Mutations in a minibinder against a bacterial RelE/StbE family toxin

The target was a bacterial addiction module toxin of the RelE/StbE family.

Target sequence: MVRINWTDQAVYDLKEIADFISKDSVKYARFQVKRLKTRTDILKTNPFSGQNTDFFNDKTIRQLTEGSYIIIYKIINESRIDILTVHHTARNLNKRNLGL

Starting binder sequence: MSKEEKFRALEELKNKLGDFALDSFYEMLEKGVDREKASEIFRKMRDAFREILKALYEAVRRQ

Folding the sequences together gives this model.
Amino acid sequence: MVRINWTDQAVYDLKEIADFISKDSVKYARFQVKRLKTRTDILKTNPFSGQNTDFFNDKTIRQLTEGSYIIIYKIINESRIDILTVHHTARNLNKRNLGL
Amino acid sequence: MSKEEKFRALEELKNKLGDFALDSFYEMLEKGVDREKASEIFRKMRDAFREILKALYEAVRRQ
Repeated sequence: MVRINWTDQAVYDLKEIADFISKDSVKYARFQVKRLKTRTDILKTNPFSGQNTDFFNDKTIRQLTEGSYIIIYKIINESRIDILTVHHTARNLNKRNLGL
Repeated sequence: MSKEEKFRALEELKNKLGDFALDSFYEMLEKGVDREKASEIFRKMRDAFREILKALYEAVRRQ
């Protein structure tokens, strides 16, 4: 079973998402972050289930969609996946620092 | 515990500390902490946890 590592950037992105939503509802902020984390559980058994992100020209960098959010992850090896970032679907990826 | 088992435990700890920081952020807001202050405390927790994990990884690596 593949292990999921949430990078510092990804955790910070979740906090920023929570901060934005919590202006209207802290309860909904908790719920949305939980949805995003739970969405990644499929990667433990199906690491390639996400879509390829040709933008990075790297077959190991893939994405999942959850509501209005995109979860970018990298398959590090046969036992490890890193969650690189989480962002709103309307954002331009070429402006994010992914540490690639 | 083997060296590899210790590294896996540190990965689990890192994820738990991230969850703790997020949960603390929600709780601070629910208890009326100023939003800017809650964000500052979150960043301080993230930085402190990063340094602790760095030291632990180095200690295991040297075995």

All structures and binding effects were computed rather than measured, and may be mistaken.

1. The variant changing binder arginine 35 to glutamate had a far lower predicted affinity than the running best, then the starting design. From the binder's second helix, Arg35 had formed a salt bridge with target Asp19, hydrogen-bonded to Ser22 and rested against Lys23. The variant could not be placed reliably on the target. Glutamate presumably replaced attraction to Asp19 with repulsion, and it could not donate the same hydrogen bonds.

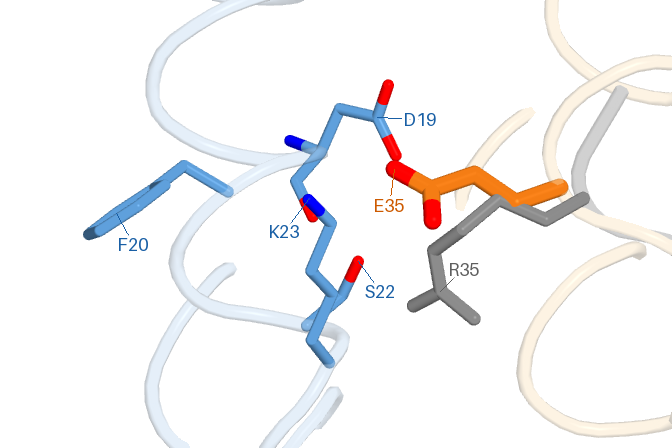
Arginine 35 to glutamate, overlaid on the earlier pose near target Asp19, Ser22 and Lys23, with the old side chain gray, the new one orange and target residues blue. These views use one predicted model apiece and draw its polar contacts as dashes; a bond that most other predictions lack is treated as absent in the text.

2. With binder leucine 22 to lysine, serine 39 to isoleucine and arginine 50 to glutamine, predicted affinity fell far below that of the running best. Leu22, in the first helix, had packed against target Val11, Leu14 and Lys15. On the second helix, Ser39 had hydrogen-bonded to target Lys15 and Arg50 had paired with target Asp8. No credible complex emerged. A charge in a nonpolar patch, the missing hydroxyl or the missing salt bridge could each have contributed.

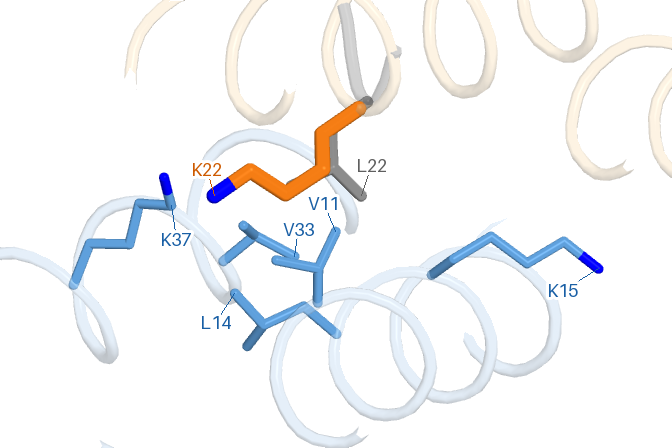
Leucine 22 to lysine, overlaid on the earlier pose near target Val11, Leu14 and Lys15.

3. Following binder glutamate 11 to tyrosine, leucine 22 to phenylalanine and phenylalanine 42 to leucine, the target was predicted to be bound far more weakly than by the running best. Glu11 had formed salt bridges with Arg3 and Arg80 on the target's strands, while Leu22 and Phe42 had both packed against target Lys15. The variant's position on the target was uncertain. Exchanging leucine and phenylalanine preserved hydrophobicity but altered shape, although this variant could not single out a cause.

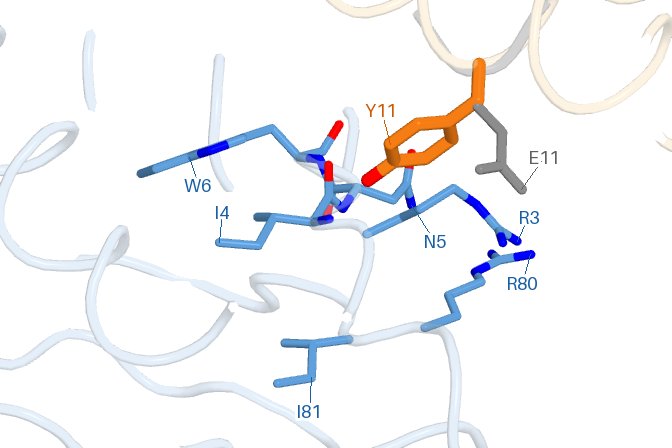
Glutamate 11 to tyrosine, overlaid on the earlier pose near target Arg3, Asn5 and Arg80.

4. According to the model, binder glutamate 27 to phenylalanine, glutamate 30 to arginine and arginine 50 to leucine together greatly diminished binding relative to the running best. Glu27 had only grazed target Arg30, whereas binder Glu30 had formed a salt bridge with it and packed on target Val26. No dependable binding mode was found. Setting one arginine against another was a plausible cause, but the link from binder Arg50 to target Asp8 had also been removed.

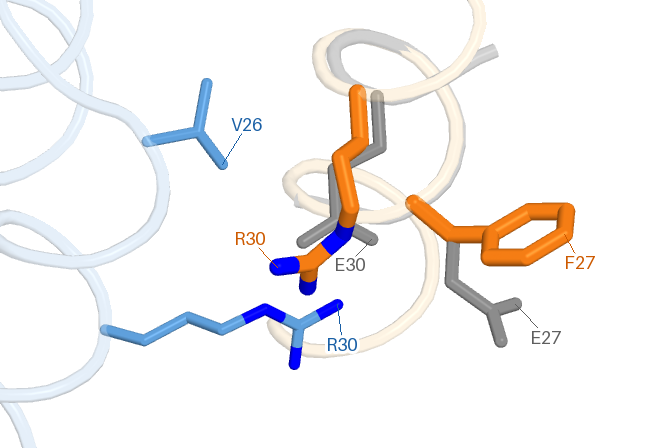
Glutamate 30 to arginine and glutamate 27 to phenylalanine, overlaid on the earlier pose near target Val26 and Arg30.

5. For the variant combining binder phenylalanine 25 to tyrosine, phenylalanine 42 to methionine and arginine 50 to asparagine, computed affinity was far lower than for the running best. Phe25 had lain against target Lys15, Ala18 and Asp19, and Phe42 against Lys15. The model again failed to settle on a complex. The added hydroxyl may have been hard to accommodate, methionine lacked a flat ring, and asparagine could not form a salt bridge with target Asp8; these effects were not separable.

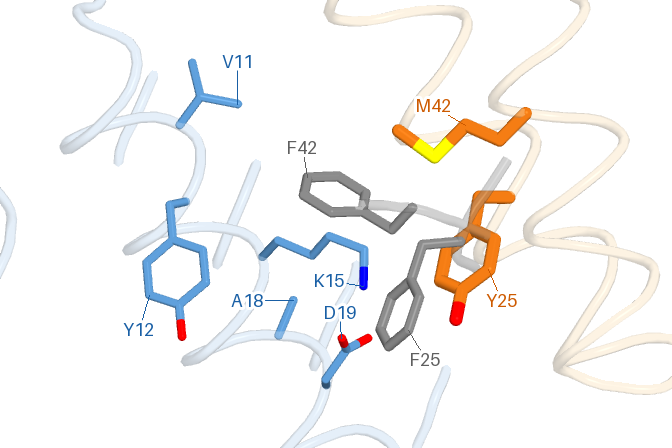
Phenylalanine 25 to tyrosine and phenylalanine 42 to methionine, with target Tyr12, Lys15, Ala18 and Asp19.

6. Binder leucine 22 to alanine left predicted affinity greatly diminished versus the running best. This mutation alone was enough to prevent reliable placement on the target. A methyl group probably could not fill the space that leucine had occupied against target Val11, Leu14 and the aliphatic part of Lys15. None of the variants so far was carried forward.

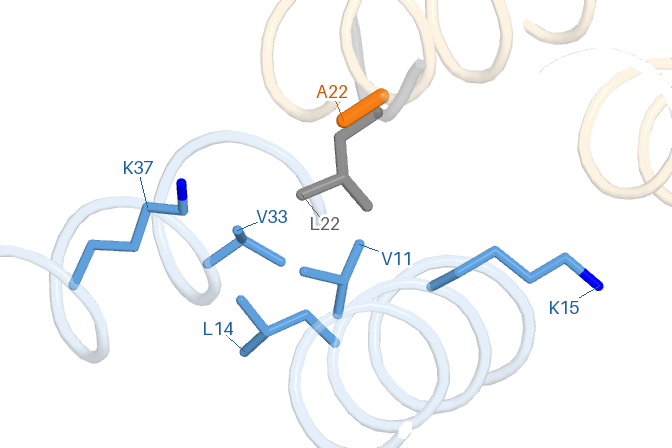
Leucine 22 to alanine, overlaid on the earlier pose near target Val11, Leu14 and Lys15.

7. After binder glutamate 11 to isoleucine, the target was expected to be bound better than by the running best. Position 11 gave up its salt bridges with target Arg3 and Arg80 and packed on Asn5 instead, while neighboring binder Glu12 took up a salt bridge with Arg3. A branched nonpolar side chain may have suited the strand surface, with the charge pairing partly preserved from next door. This variant became the running best.

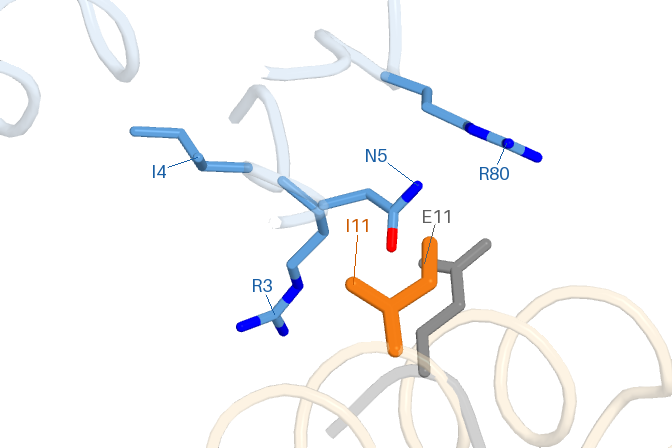
Glutamate 11 to isoleucine, with target Arg3, Asn5 and Arg80.

8. The model indicated that binder arginine 43 to glutamate likely had little effect on binding relative to the running best. Both side chains packed on target Tyr12, and the mutation removed a positive charge near target Lys15. Elsewhere, binder Lys14 gained a hydrogen bond to target Asn5, and binder Arg46 engaged Asp8. The contacts did not explain why these apparent gains brought no benefit, and the mutation was not kept.

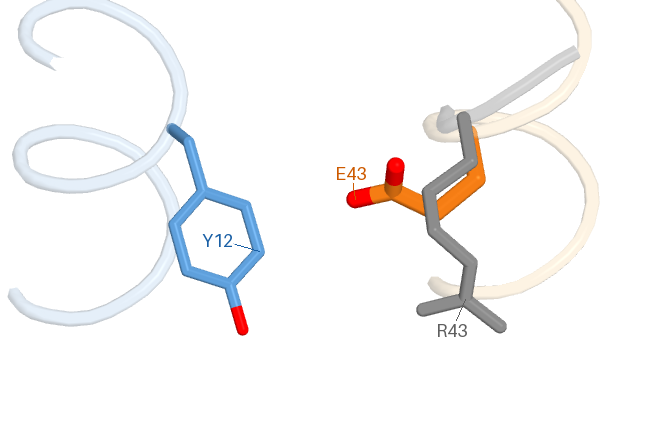
Arginine 43 to glutamate, with target Tyr12.

9. The variant with binder phenylalanine 42 to leucine had a far lower modelled affinity than the running best, which was retained. With the ring that had packed on target Lys15 gone, no trustworthy complex was obtained. Hydrophobicity alone thus seemed insufficient here, and a broad aromatic face may have been needed against the lysine's long chain. The same mutation could have accounted for the result of variant 3.

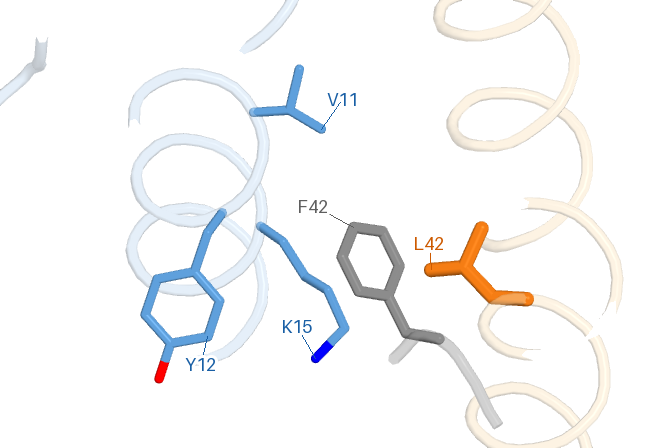
Phenylalanine 42 to leucine, with target Val11, Tyr12 and Lys15.

10. With binder phenylalanine 42 to aspartate, predicted affinity dropped far below that of the running best, and the variant was discarded. Asp42 scarcely reached target Lys15, despite its complementary charge. Binder Leu22 also lost its packing on target Val11 and Leu14, and Phe25 its packing on Lys15. New contacts with target Arg3, Asn5 and Lys37 evidently did not compensate. The ring at position 42 may therefore have supported the surrounding nonpolar cluster as well.

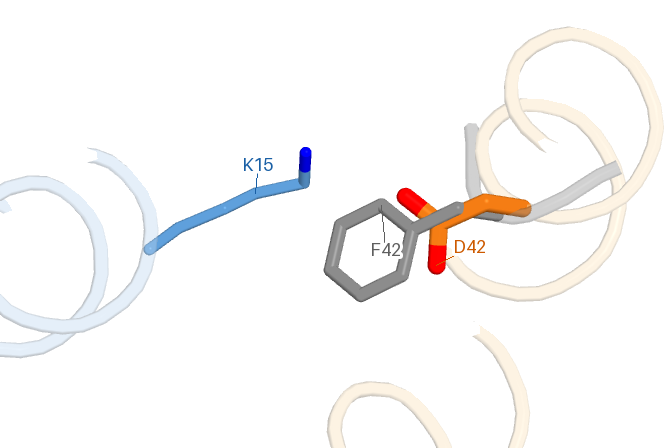
Phenylalanine 42 to aspartate near target Lys15, with the earlier binder overlaid on the new pose.

11. Following binder tyrosine 26 to methionine, the target was predicted to be bound more tightly than by the running best. Tyr26, in the first helix, had packed on target Ala18, Arg30 and Val33. Methionine kept these contacts and also reached Ala29. Its flexible, nonpolar chain probably followed this largely hydrophobic helical surface more closely than a rigid ring had. The variant, carrying Ile11 and Met26, became the running best.

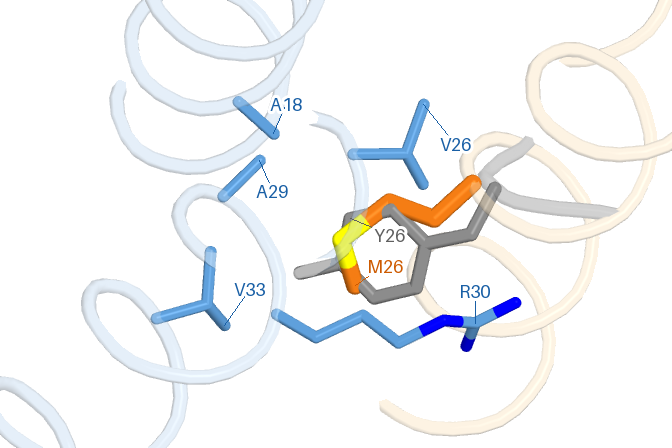
Tyrosine 26 to methionine, with target Ala18, Ala29, Arg30 and Val33.

12. In the model, binder glutamate 27 to aspartate made no appreciable difference to binding. In the running best, Glu27 formed a salt bridge with target Arg30, and the shorter aspartate preserved it. Side-chain length seemed to matter little here, and Glu27 was kept.

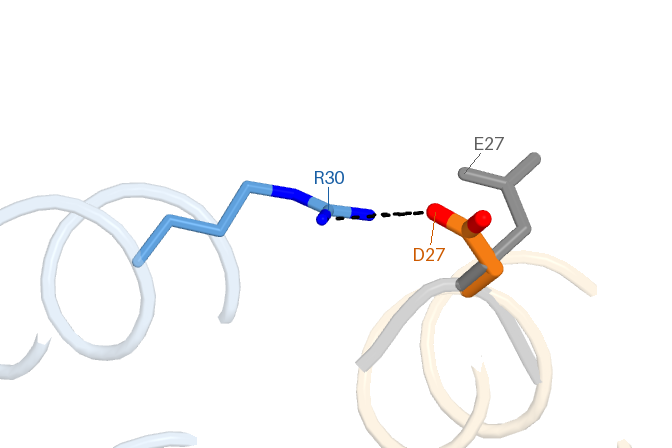
Glutamate 27 to aspartate, with target Arg30.

13. For binder arginine 8 to glutamate, predicted affinity was similar to that of the running best. Near the start of the first helix, Arg8 had packed on target Arg3 despite their like charges. Glutamate kept the packing and added a salt bridge. Competition from water may have limited the value of this ion pair, and the variant was not adopted.

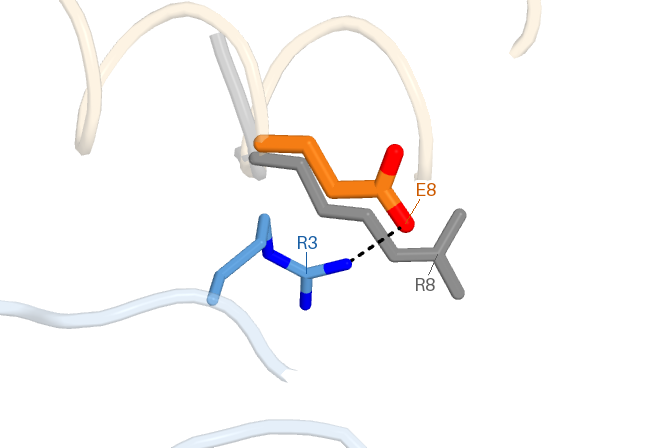
Arginine 8 to glutamate, with target Arg3.

14. Binder glutamate 27 to arginine retained about the computed affinity of the running best, which stayed unchanged. The salt bridge with target Arg30 gave way to a close approach of like charges, but binder Asp23 formed its own salt bridge with Arg30. Nearby acidic residues therefore seemed able to cover for position 27.

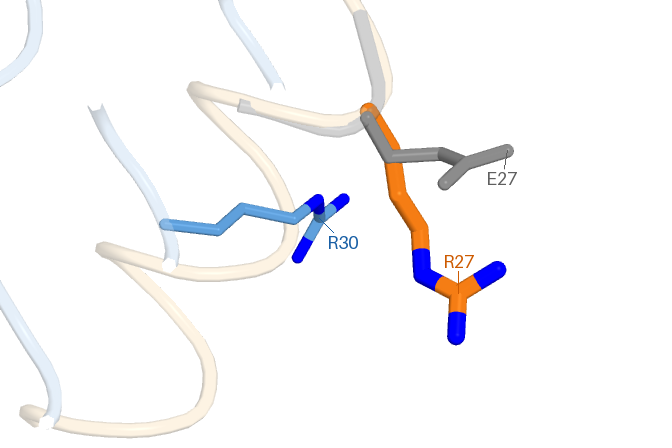
Glutamate 27 to arginine, with target Arg30.

15. After binder aspartate 23 to lysine, the target was expected to be bound about as well as by the running best. Both the old and the new side chain made only marginal contact with target Arg30, which probably explained why reversing the charge mattered so little. Asp23 was kept.

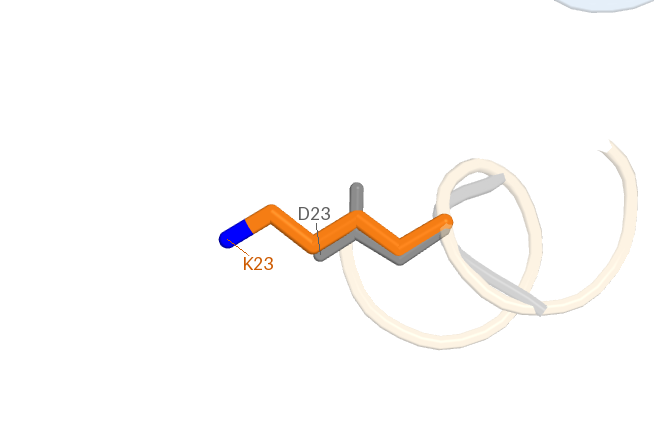
Aspartate 23 to lysine, with no target residue near enough to be drawn.

16. The model suggested that binder arginine 43 to glutamate, now tested alongside Met26, left binding much as in the running best. The positive charge near target Lys15 was again removed, Glu43 only brushed Tyr12, and binder Arg46 gained a hydrogen bond to the backbone of target Asp8. As in variant 8, the charge at position 43 appeared unimportant, and the mutation was set aside.

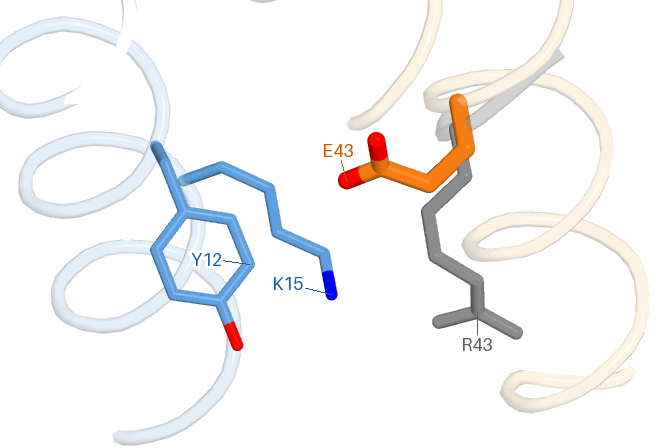
Arginine 43 to glutamate, with target Tyr12 and Lys15.

17. The variant combining binder arginine 8 to glutamate, glutamate 12 to aspartate and arginine 46 to methionine had a higher predicted affinity and became the running best. Glu8 packed on target Arg3 and formed a salt bridge and a backbone hydrogen bond with it. Asp12 kept its predecessor's salt bridge with Arg3 and added packing. On the second helix, Arg46 had hardly contacted target Tyr12, whereas Met46 packed on Asp8, Val11 and Tyr12. Binder Phe42 also gained contact with Tyr12, and binder Arg43 no longer lay close to Lys15. Since Glu8 alone had been neutral, the gain plausibly involved the extended nonpolar packing, the closer fit around Arg3, or both.

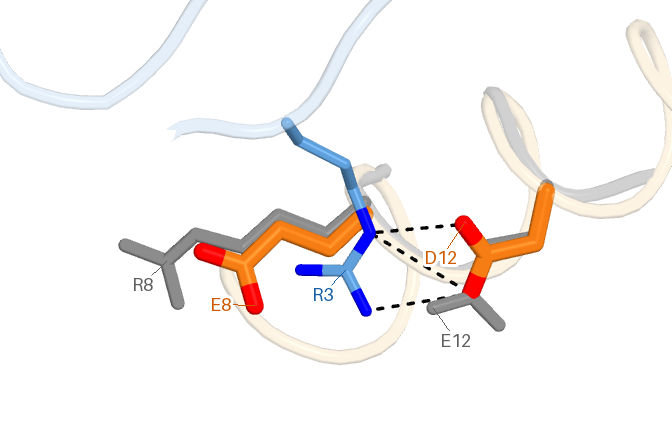
Arginine 8 to glutamate and glutamate 12 to aspartate, with target Arg3.

18. With binder arginine 43 to leucine, predicted affinity remained near that of the running best. Leucine, like arginine, lay at the very edge of target Tyr12, although binder Arg50 gained a hydrogen bond to that tyrosine. Position 43 seemed too peripheral to profit from a hydrophobic side chain, and the mutation was not carried forward.

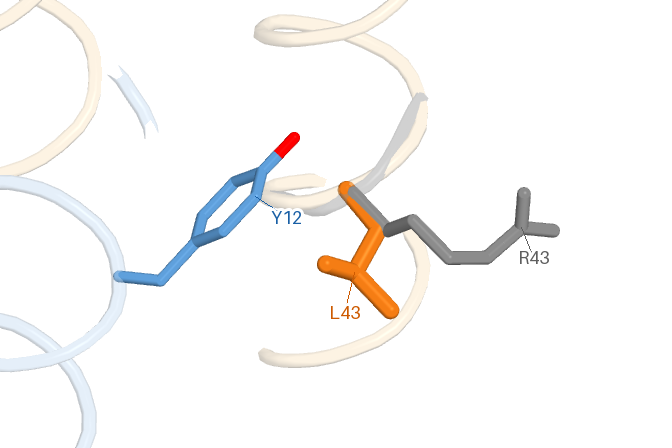
Arginine 43 to leucine, with target Tyr12.

19. Following binder arginine 35 to histidine, the target was predicted to be bound roughly as well as by the running best, which was retained. Arginine's salt bridge with target Asp19 and hydrogen bond to Ser22 were lost, but histidine hydrogen-bonded to Asp19 and packed on Ser22 and Lys23. Binder Phe25 also regained contact with target Ala18. Together with variant 1, this suggested that a hydrogen-bond donor could suffice opposite Asp19, whereas an acid was unsuitable.

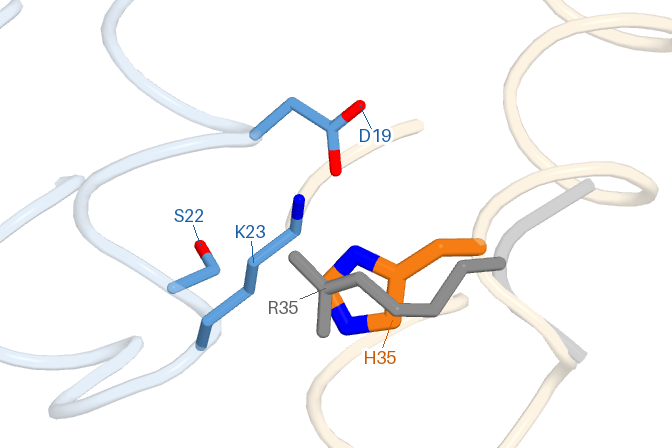
Arginine 35 to histidine, with target Asp19, Ser22 and Lys23.

The best design overall was variant 17, which differed from the start by Glu8, Ile11, Asp12, Met26 and Met46. Its interface was modelled with confidence, and it was predicted to bind far better than the starting design.

Final binder sequence: MSKEEKFEALIDLKNKLGDFALDSFMEMLEKGVDREKASEIFRKMMDAFREILKALYEAVRRQ

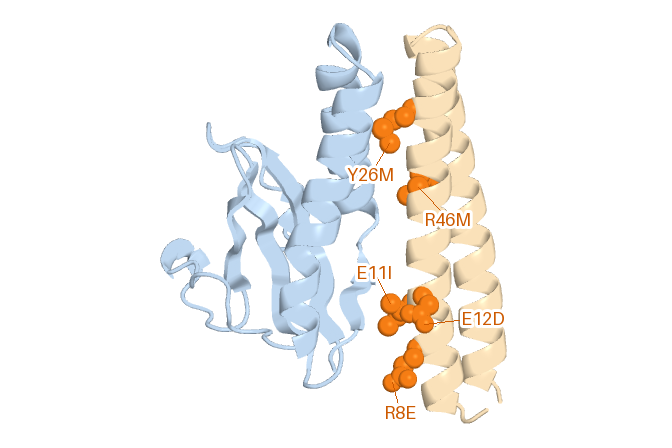
The final complex, with the target pale blue, the binder pale orange and side chains that differ from the start shown as orange spheres.

The predictions favored a binder with a well-fitted nonpolar core against the target's helical surface. Binder Leu22, on target Val11, Leu14 and Lys15, and binder Phe42, on Tyr12 and Lys15, were the clearest requirements, with Phe25 packed alongside. Methionine at position 26 suited the patch of target Ala18, Ala29 and Val33, and isoleucine at 11 suited the strand surface at Asn5. Met46 extended the core over target Val11 and Tyr12, although its effect was never isolated.

Around this core, the predictions favored arginine or histidine at binder position 35, facing target Asp19 and Ser22. Acidic residues at 8 and 12 complemented target Arg3, but Glu8 brought no gain alone. Binder Glu30 paired with target Arg30, Ser39 with Lys15 and Arg50 with Asp8; these were mutated only in combinations, all predicted to be much weaker. Untested contacts included those of binder Asn15 with the backbone of target Ile4 and Trp6, binder Lys14 with target Asp8, and binder Asp19 with target Lys37. Binder positions 23, 27 and 43 tolerated charge reversal and offered little gain. The changes most clearly disfavored by the predictions were shrinking Leu22, removing the aromatic ring at 42 and placing an acid at 35.